Designing a minibinder against a CopG ribbon-helix-helix protein

The surface our binder covers runs from a loop at the target's N terminus, along an exposed β strand, and onto the neighbouring helices. The target is a bacterial ribbon-helix-helix protein containing a CopG domain, and its partner is a 91-residue minibinder. Nobody has measured binding here; every structure and outcome is a computed prediction.

Target sequence: MATNKPRYTVSVDDEMFKAIENFRFENRFQTRSEATVELIRLGLEQLKKEQEEQKKAQKNKPSCEENE

Starting binder: SKRYILVIFLGYPNFNPLIVIDDDGILEVEPSYYDKNGRVWIFRERIDIKDDKAFERLKRRLRRWARRVSKEVEELVEDIIEVLEEVKAAN

Initially, the binder's first strand pairs with the target's strand, with binder Y4, L6 and I8 making backbone hydrogen bonds to target V12, V10 and Y8. The binder's second helix meets target T3 and R7, while its second and third strands face target R32, S33 and E34. Each design is made from the best so far, which we call the incumbent. Mutations are always in the binder, and target residues are marked as such.

1. Would you expect G11D/D79S to loosen this binder's hold on the target? Result: Yes, the predicted hold loosens, and the starting binder stays. In the incumbent, the backbone of loop residue G11 hydrogen-bonds to target K5, and D79 in the second helix hydrogen-bonds to target T3. The variant cannot be placed reliably, so we cannot say what becomes of either contact.

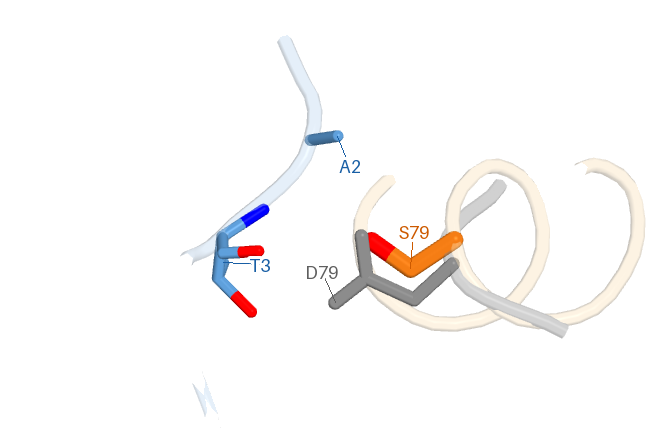
D79S near target A2 and T3, with the variant laid onto the earlier pose, the old side chain gray, the new one orange and target residues blue. The close-ups each come from a single predicted structure, whose polar contacts are dashed; some don't hold up in repeat predictions, and the text doesn't count them.

2. Can you tell me whether D79S alone binds more tightly or more loosely than the incumbent? Result: Neither; predicted binding is about the same, and the incumbent stays. Serine is shorter than the aspartate that reaches target T3, but its contacts remain uncertain because the placement is again unreliable. The comparison tentatively points to G11D as the costly mutation in design 1.

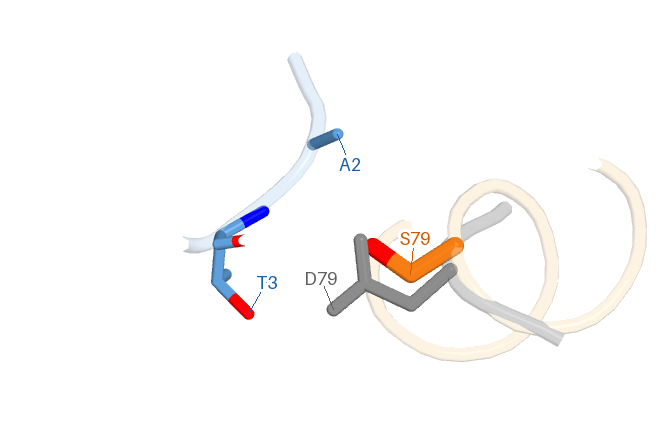
D79S near target A2 and T3, with the variant superimposed on the earlier pose.

3. Where does N16D/I80F land relative to the incumbent? Result: Far above it in the prediction, and both mutations are carried forward. In the second strand, N16 offers a backbone hydrogen bond to target S33. D16 nestles against target T31 and R32, forms a salt bridge with that arginine, and hydrogen-bonds to the backbone of target R32 and S33 and to the serine's side chain. Binder I8 gains packing against target S33 and T36, although K2 and R3 lose hydrogen bonds. F80, like the isoleucine it replaces in the second helix, has no lasting target contact. A carboxylate suits backbone amides beside an arginine, making D16 a plausible explanation, but neither mutation is tested alone.

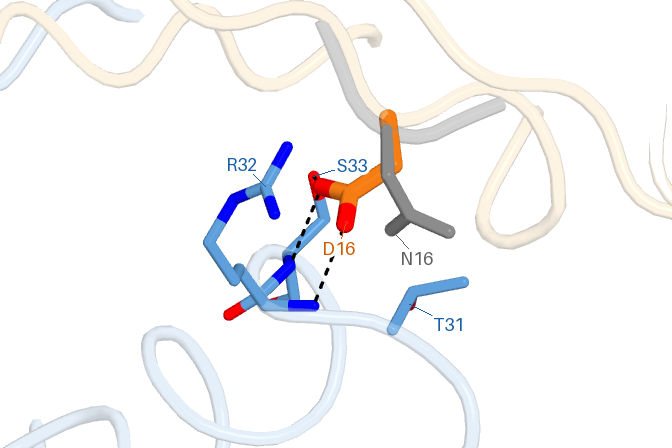
N16D beside target T31, R32 and S33, with the old binder laid onto the new pose.

4. Is it true, as my colleague thinks, that adding D79S now makes binding poorer? Result: No, computed binding is comparable, and the incumbent stands. D79 touches target A2 and hydrogen-bonds to target T3 and K5, whereas S79 only grazes target K5 and R7. Meanwhile binder V7, F9 and Y12 pick up contacts with those two basic residues, which may offset the loss.

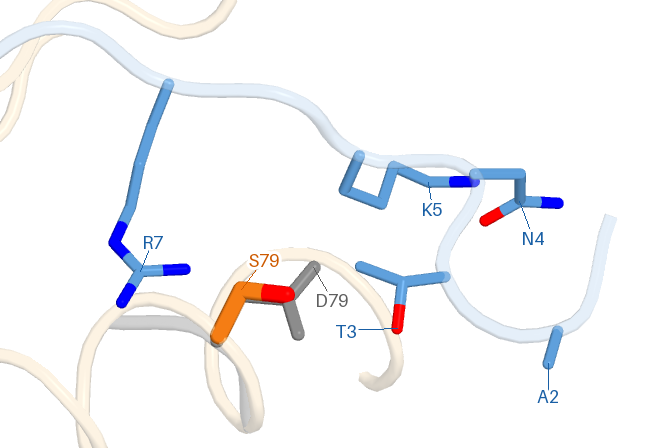
D79S among target A2, T3, N4, K5 and R7.

5. Would you expect F9K/Y34W to weaken the hold? Result: No, the modelled hold is essentially unchanged, and neither mutation is kept. In the loop, K9 lies against target R7 as F9 does, and also packs against target K5 and hydrogen-bonds to its backbone. In the third strand, W34 covers the same target Q30 and T31 as Y34. Extra contacts, then, need not improve a design.

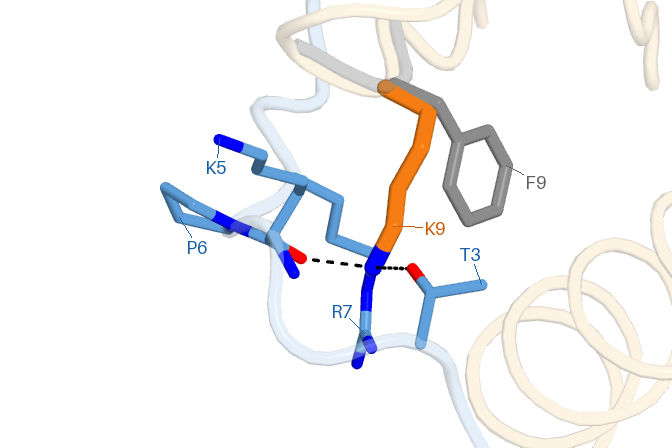
F9K beside target K5, P6 and R7.

6. Would you tell me whether R3G/L76I binds more tightly or more loosely than the incumbent? Result: Much more loosely, by prediction, so it is dropped. R3 in the first strand only brushes target S11 and V12, and L76 in the second helix rests against target K5. The variant has no trustworthy pose. Glycine may destabilize the pairing strand, or β-branched isoleucine may fit the helix poorly.

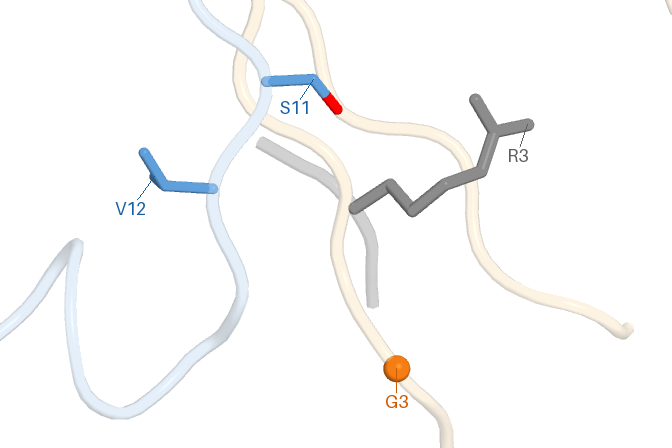
R3G near target S11 and V12, with the variant laid onto the earlier pose.

7. Where does E30D/D79S/V83T land against the incumbent? Result: Above it in predicted binding, making it the new incumbent. In the second helix, T83 hydrogen-bonds to target R7 where valine simply packs. S79 gives up the aspartate's contacts with target A2 and T3, keeps a bond to the backbone of target K5, and engages target R7. Position 30 in the third strand scarcely reaches target R32 either way. Since D79S alone is neutral, the gain seems to need at least one of its companions.

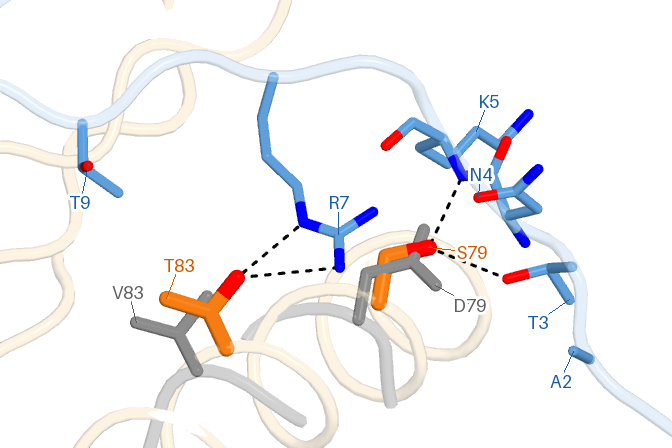
D79S and V83T near target T3, K5, R7 and T9.

8. Is my colleague right that F9D/L18Q/Y34N/E82A binds more poorly than the incumbent? Result: Yes, predicted binding is far poorer, and we keep the incumbent. There, F9 packs against target K5 and R7, L18 in the second strand against target F17 and R32, and Y34 against target Q30 and T31, while E82 in the second helix pairs with target R7. No dependable pose emerges for the variant. Stripping nonpolar surface from several patches at once is a possible cause.

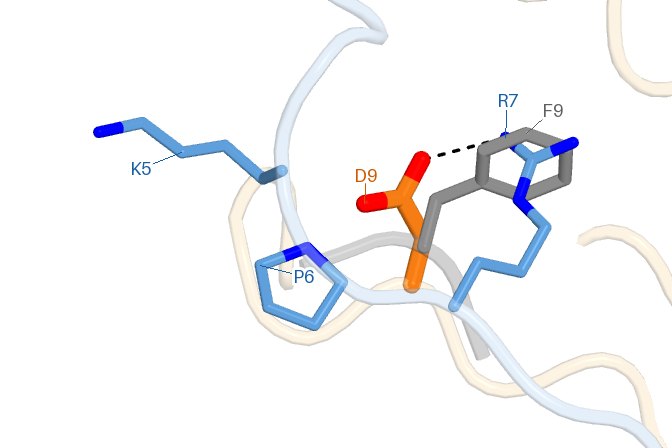
F9D beside target K5, P6 and R7.

9. Would you expect L10A/E75Q/L76S to loosen the hold? Result: Yes, the computed hold loosens greatly, and the design is set aside. In the loop, A10 retains the leucine's backbone bond and packing with target P6 but no longer reaches target Y8. In the second helix, the E75 salt bridge and L76 packing with target K5 both fade to glancing contacts. A new salt bridge from binder E86 to target R7 apparently cannot compensate, though which loss matters is unresolved.

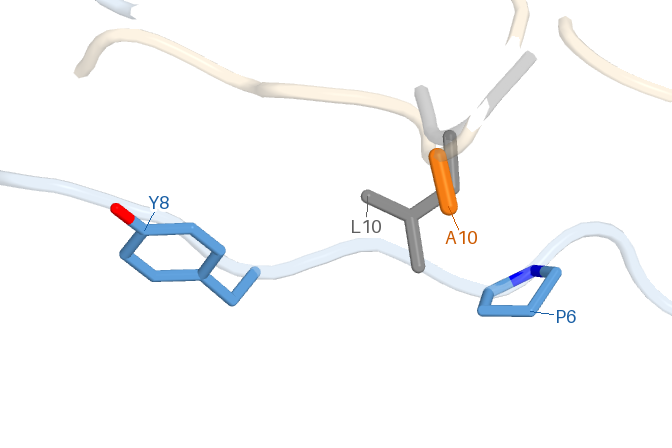
L10A beside target P6 and Y8.

10. Can you say whether P13L binds more tightly or more loosely than the incumbent? Result: More tightly, the model predicts, and L13 is carried forward. This loop position keeps its backbone hydrogen bond to target T31. Proline packs only against target E34, whereas leucine spreads across target S33, E34 and V37. Broader coverage of that helix probably explains the gain, even though binder L6 loses contact with target F17.

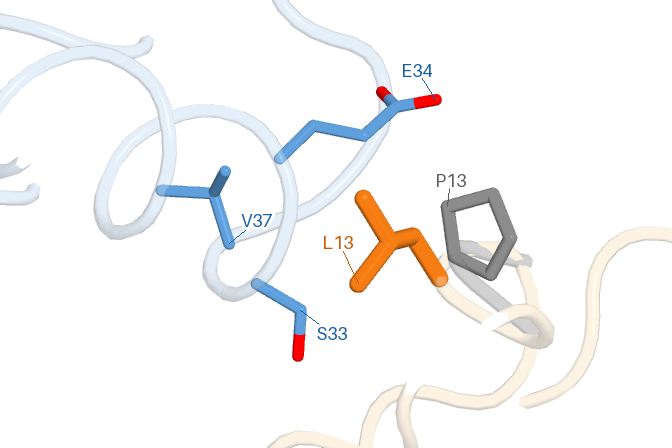
P13L beside target S33, E34 and V37.

11. Where does D16S/T83Q land relative to the incumbent? Result: Below it in the prediction, so neither mutation stays. S16 preserves hydrogen bonds to the backbone of target R32 and S33 but loses the salt bridge and packing with the arginine. Q83 still bonds to target R7 and also reaches target T9, while binder L10 loses its backbone bond to target P6. This fits a role for the charge on D16, although Q83 may share the blame.

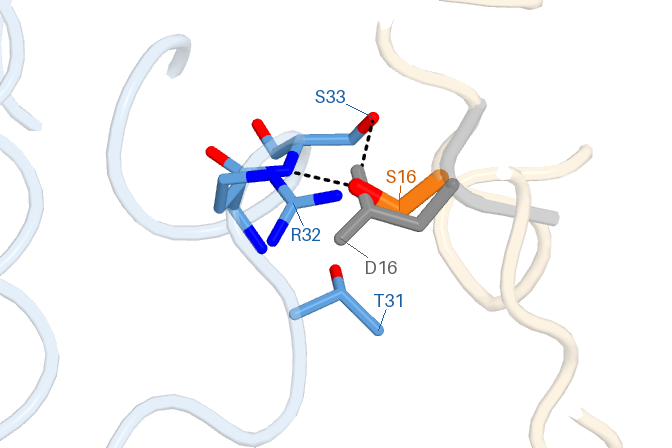
D16S beside target T31, R32 and S33.

12. Is it true, as my colleague suspects, that L6I/F15Q binds more poorly? Result: Yes, modelled binding is much poorer, and the incumbent remains. L6 pairs its backbone with target V10 and leans on target R32, while F15 in the second strand hardly meets target S33. The variant's position is too uncertain to read contacts from. Branching at position 6 may disturb the fit, or losing F15 may unsettle the binder's own fold.

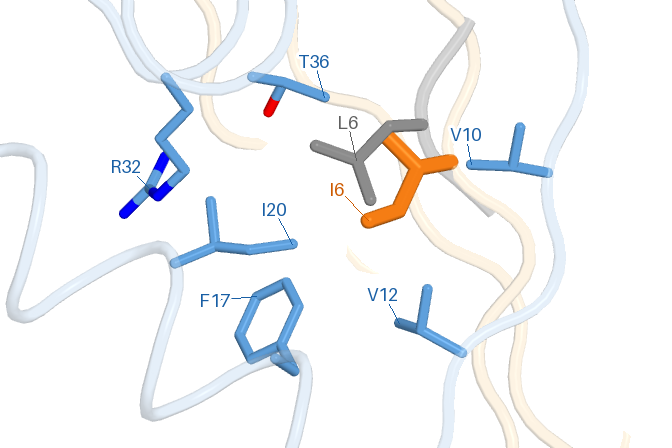
L6I among target V10, V12, F17 and R32.

13. Would you expect L10G/D16I/R44Y/S79D to slacken the hold? Result: Yes, the predicted hold is far looser, and nothing is kept. In the incumbent, L10 meets target P6, D16 engages target T31 through S33, and S79 contacts target K5 and R7; R44 in the fourth strand has no stable partner on the target. The variant yields no reliable complex. Isoleucine cannot supply the aspartate's side-chain bonds, a likely cost, but the other mutations could contribute too.

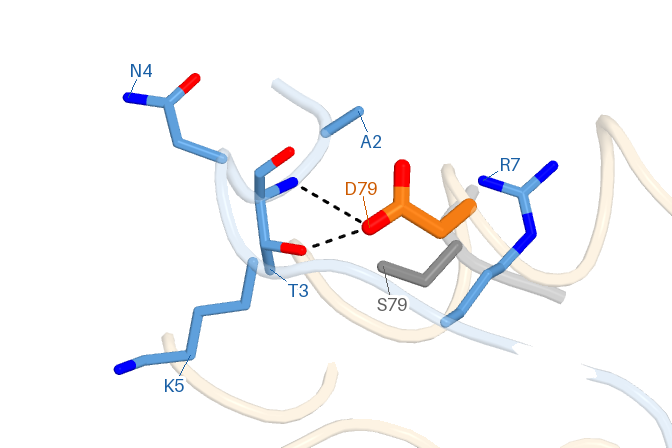
S79D among target A2, T3, N4, K5 and R7.

14. Would you tell me whether L10P/E82M binds more tightly or more loosely than the incumbent? Result: More tightly in the model, and it takes over as incumbent. Proline has no amide hydrogen, and P10 gives up the backbone bond and packing with target P6 to lie against target Y8, as binder I8 now also does. M82 trades a salt bridge with target R7 for packing against target N4. The new packing may outweigh the lost bonds, or proline may usefully stiffen the loop.

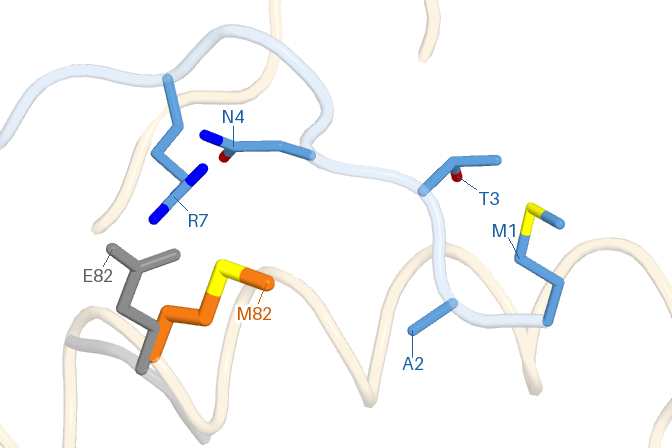
E82M near target M1 through N4, and R7.

15. Where does I5M/E75L/E78M land against the incumbent? Result: On par in predicted binding, so the incumbent holds. In the first strand, M5 keeps the isoleucine's contact with target T9 and adds target S11. In the second helix, L75 loses the salt bridge to target K5, and M78 loses contact with target A2. Either these effects cancel or each is small, suggesting that the lost E75 bridge does not by itself explain design 9.

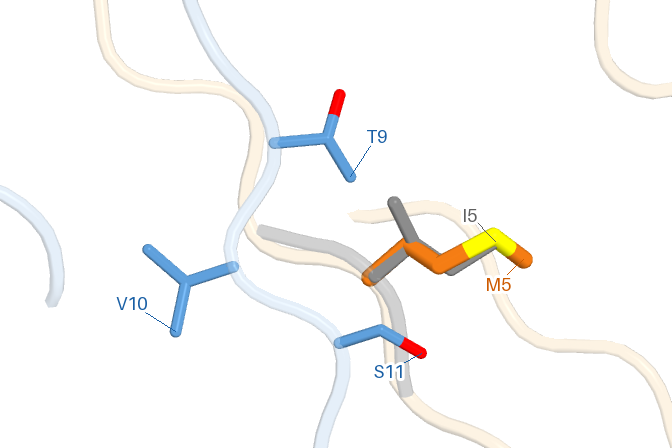
I5M beside target T9, V10 and S11.

16. Is my colleague right to think I5L/L6R/E75D/L76M binds more poorly? Result: Yes, computed binding is far weaker, and the design is discarded. The mutations alter I5 and L6, which meet target T9, V10 and R32, and E75 and L76, which meet target K5. With no credible pose we can only infer a cause, but R6 would bring a positive charge to where leucine rests against target R32.

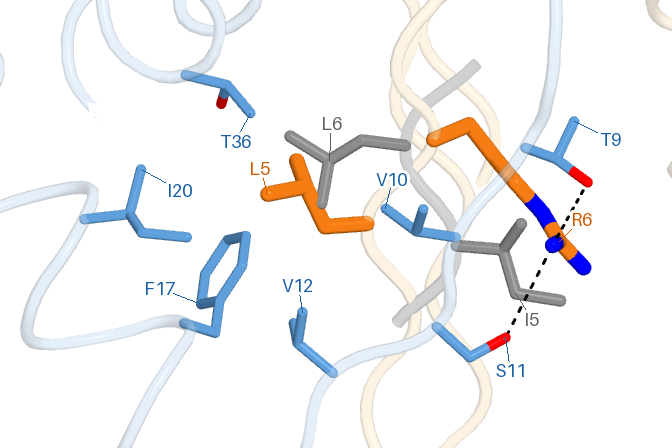
L6R and I5L among target T9, V10, V12 and F17.

17. Would you expect L13E to loosen the hold? Result: No, the predicted hold is about the same, and L13 stays. E13 keeps the backbone bond to target T31 and packing against target S33 and E34, but misses target V37. Elsewhere, binder L6 regains target F17 and binder Y12 loses its bond to target K5. This refines design 10: reaching target V37 seems optional, and a longer side chain, or simply removing proline, may be what helps.

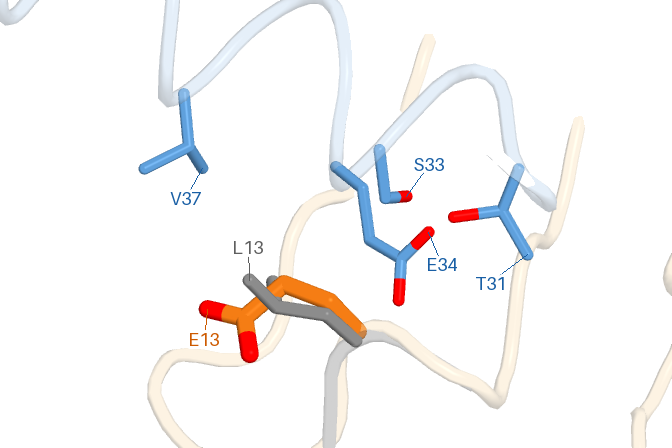
L13E beside target T31, S33, E34 and V37.

18. Can you tell me whether K2H/Y12N/P31V/R44Y binds more tightly or more loosely than the incumbent? Result: More tightly, by prediction, and all four mutations are adopted. In the first strand, K2 only skims target V12 through D14, whereas H2 hydrogen-bonds to that aspartate through both backbone and side chain. Loop residue N12 largely surrenders the tyrosine's contact with target K5. Positions 31 and 44, in the third and fourth strands, have no persistent target contact before or after. H2 is the visible gain at the interface, but effects within the binder cannot be excluded.

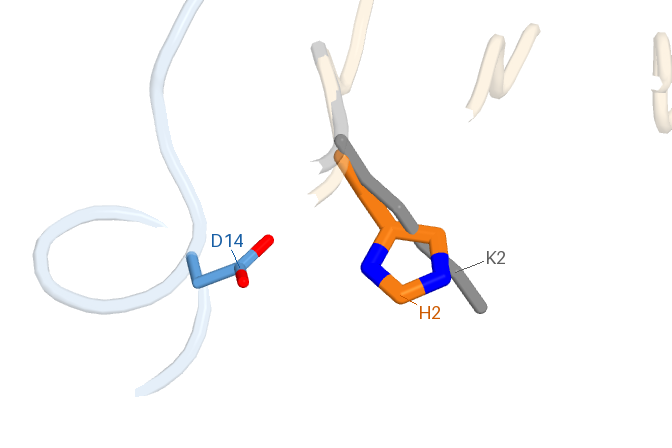
K2H beside target D14.

19. Where does F15L/L18K land relative to the incumbent? Result: Far below it in the prediction, so the incumbent stays. Position 15 still just grazes target S33, and K18 meets target F17 and R32 as leucine does. Binder L6 shifts from target R32 to target F17, and binder S79 rearranges its contacts. These changes hardly explain so large a drop. Lysine may repel target R32, or F15, also replaced in design 12, may support the fold.

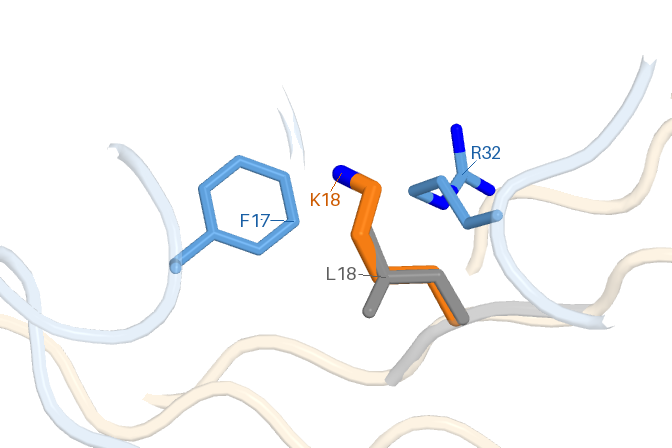
L18K beside target F17 and R32.

The best overall is design 18, which carries K2H/L10P/Y12N/P13L/N16D/E30D/P31V/R44Y/D79S/I80F/E82M/V83T. It is predicted to bind far better than the starting binder, and its interface is modelled with confidence.

Final binder: SHRYILVIFPGNLNFDPLIVIDDDGILEVDVSYYDKNGRVWIFYERIDIKDDKAFERLKRRLRRWARRVSKEVEELVESFIMTLEEVKAAN

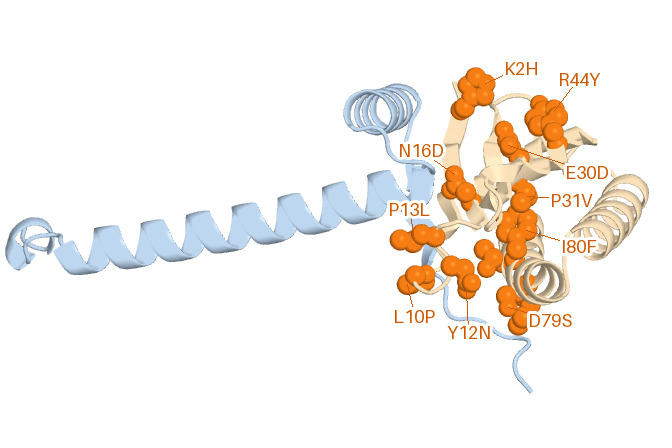
The whole final complex, with the target pale blue, the binder pale orange and side chains that differ from the start as orange spheres.

So what does this target want from a binder? The predictions favor a strand that pairs with its own, through the backbones of binder Y4, L6 and I8, with a hydrogen-bonding residue such as H2 beside target D14. Around target T31 through S33, they favor aspartate at binder position 16, leucines at 6 and 18 against target R32, and leucine or glutamate rather than proline at 13. Along the target's N-terminal stretch, the favored designs offer nonpolar packing from F9, P10, L76 and M82, and small hydroxyl-bearing residues at 79 and 83 near target K5 and R7.

The predictions disfavor designs that put positive charge at binder position 6 or 18, remove the carboxylate at 16, introduce glycine into the pairing strand or aspartate at 11, replace F15, or shrink several packing residues together. Even isoleucine at 6 or 76 deserves caution, while the salt bridges from E75 and E82 appear replaceable. Apart from position 13, these preferences are inferred from mutations made in groups, so they are firmer for the combinations than for any single residue.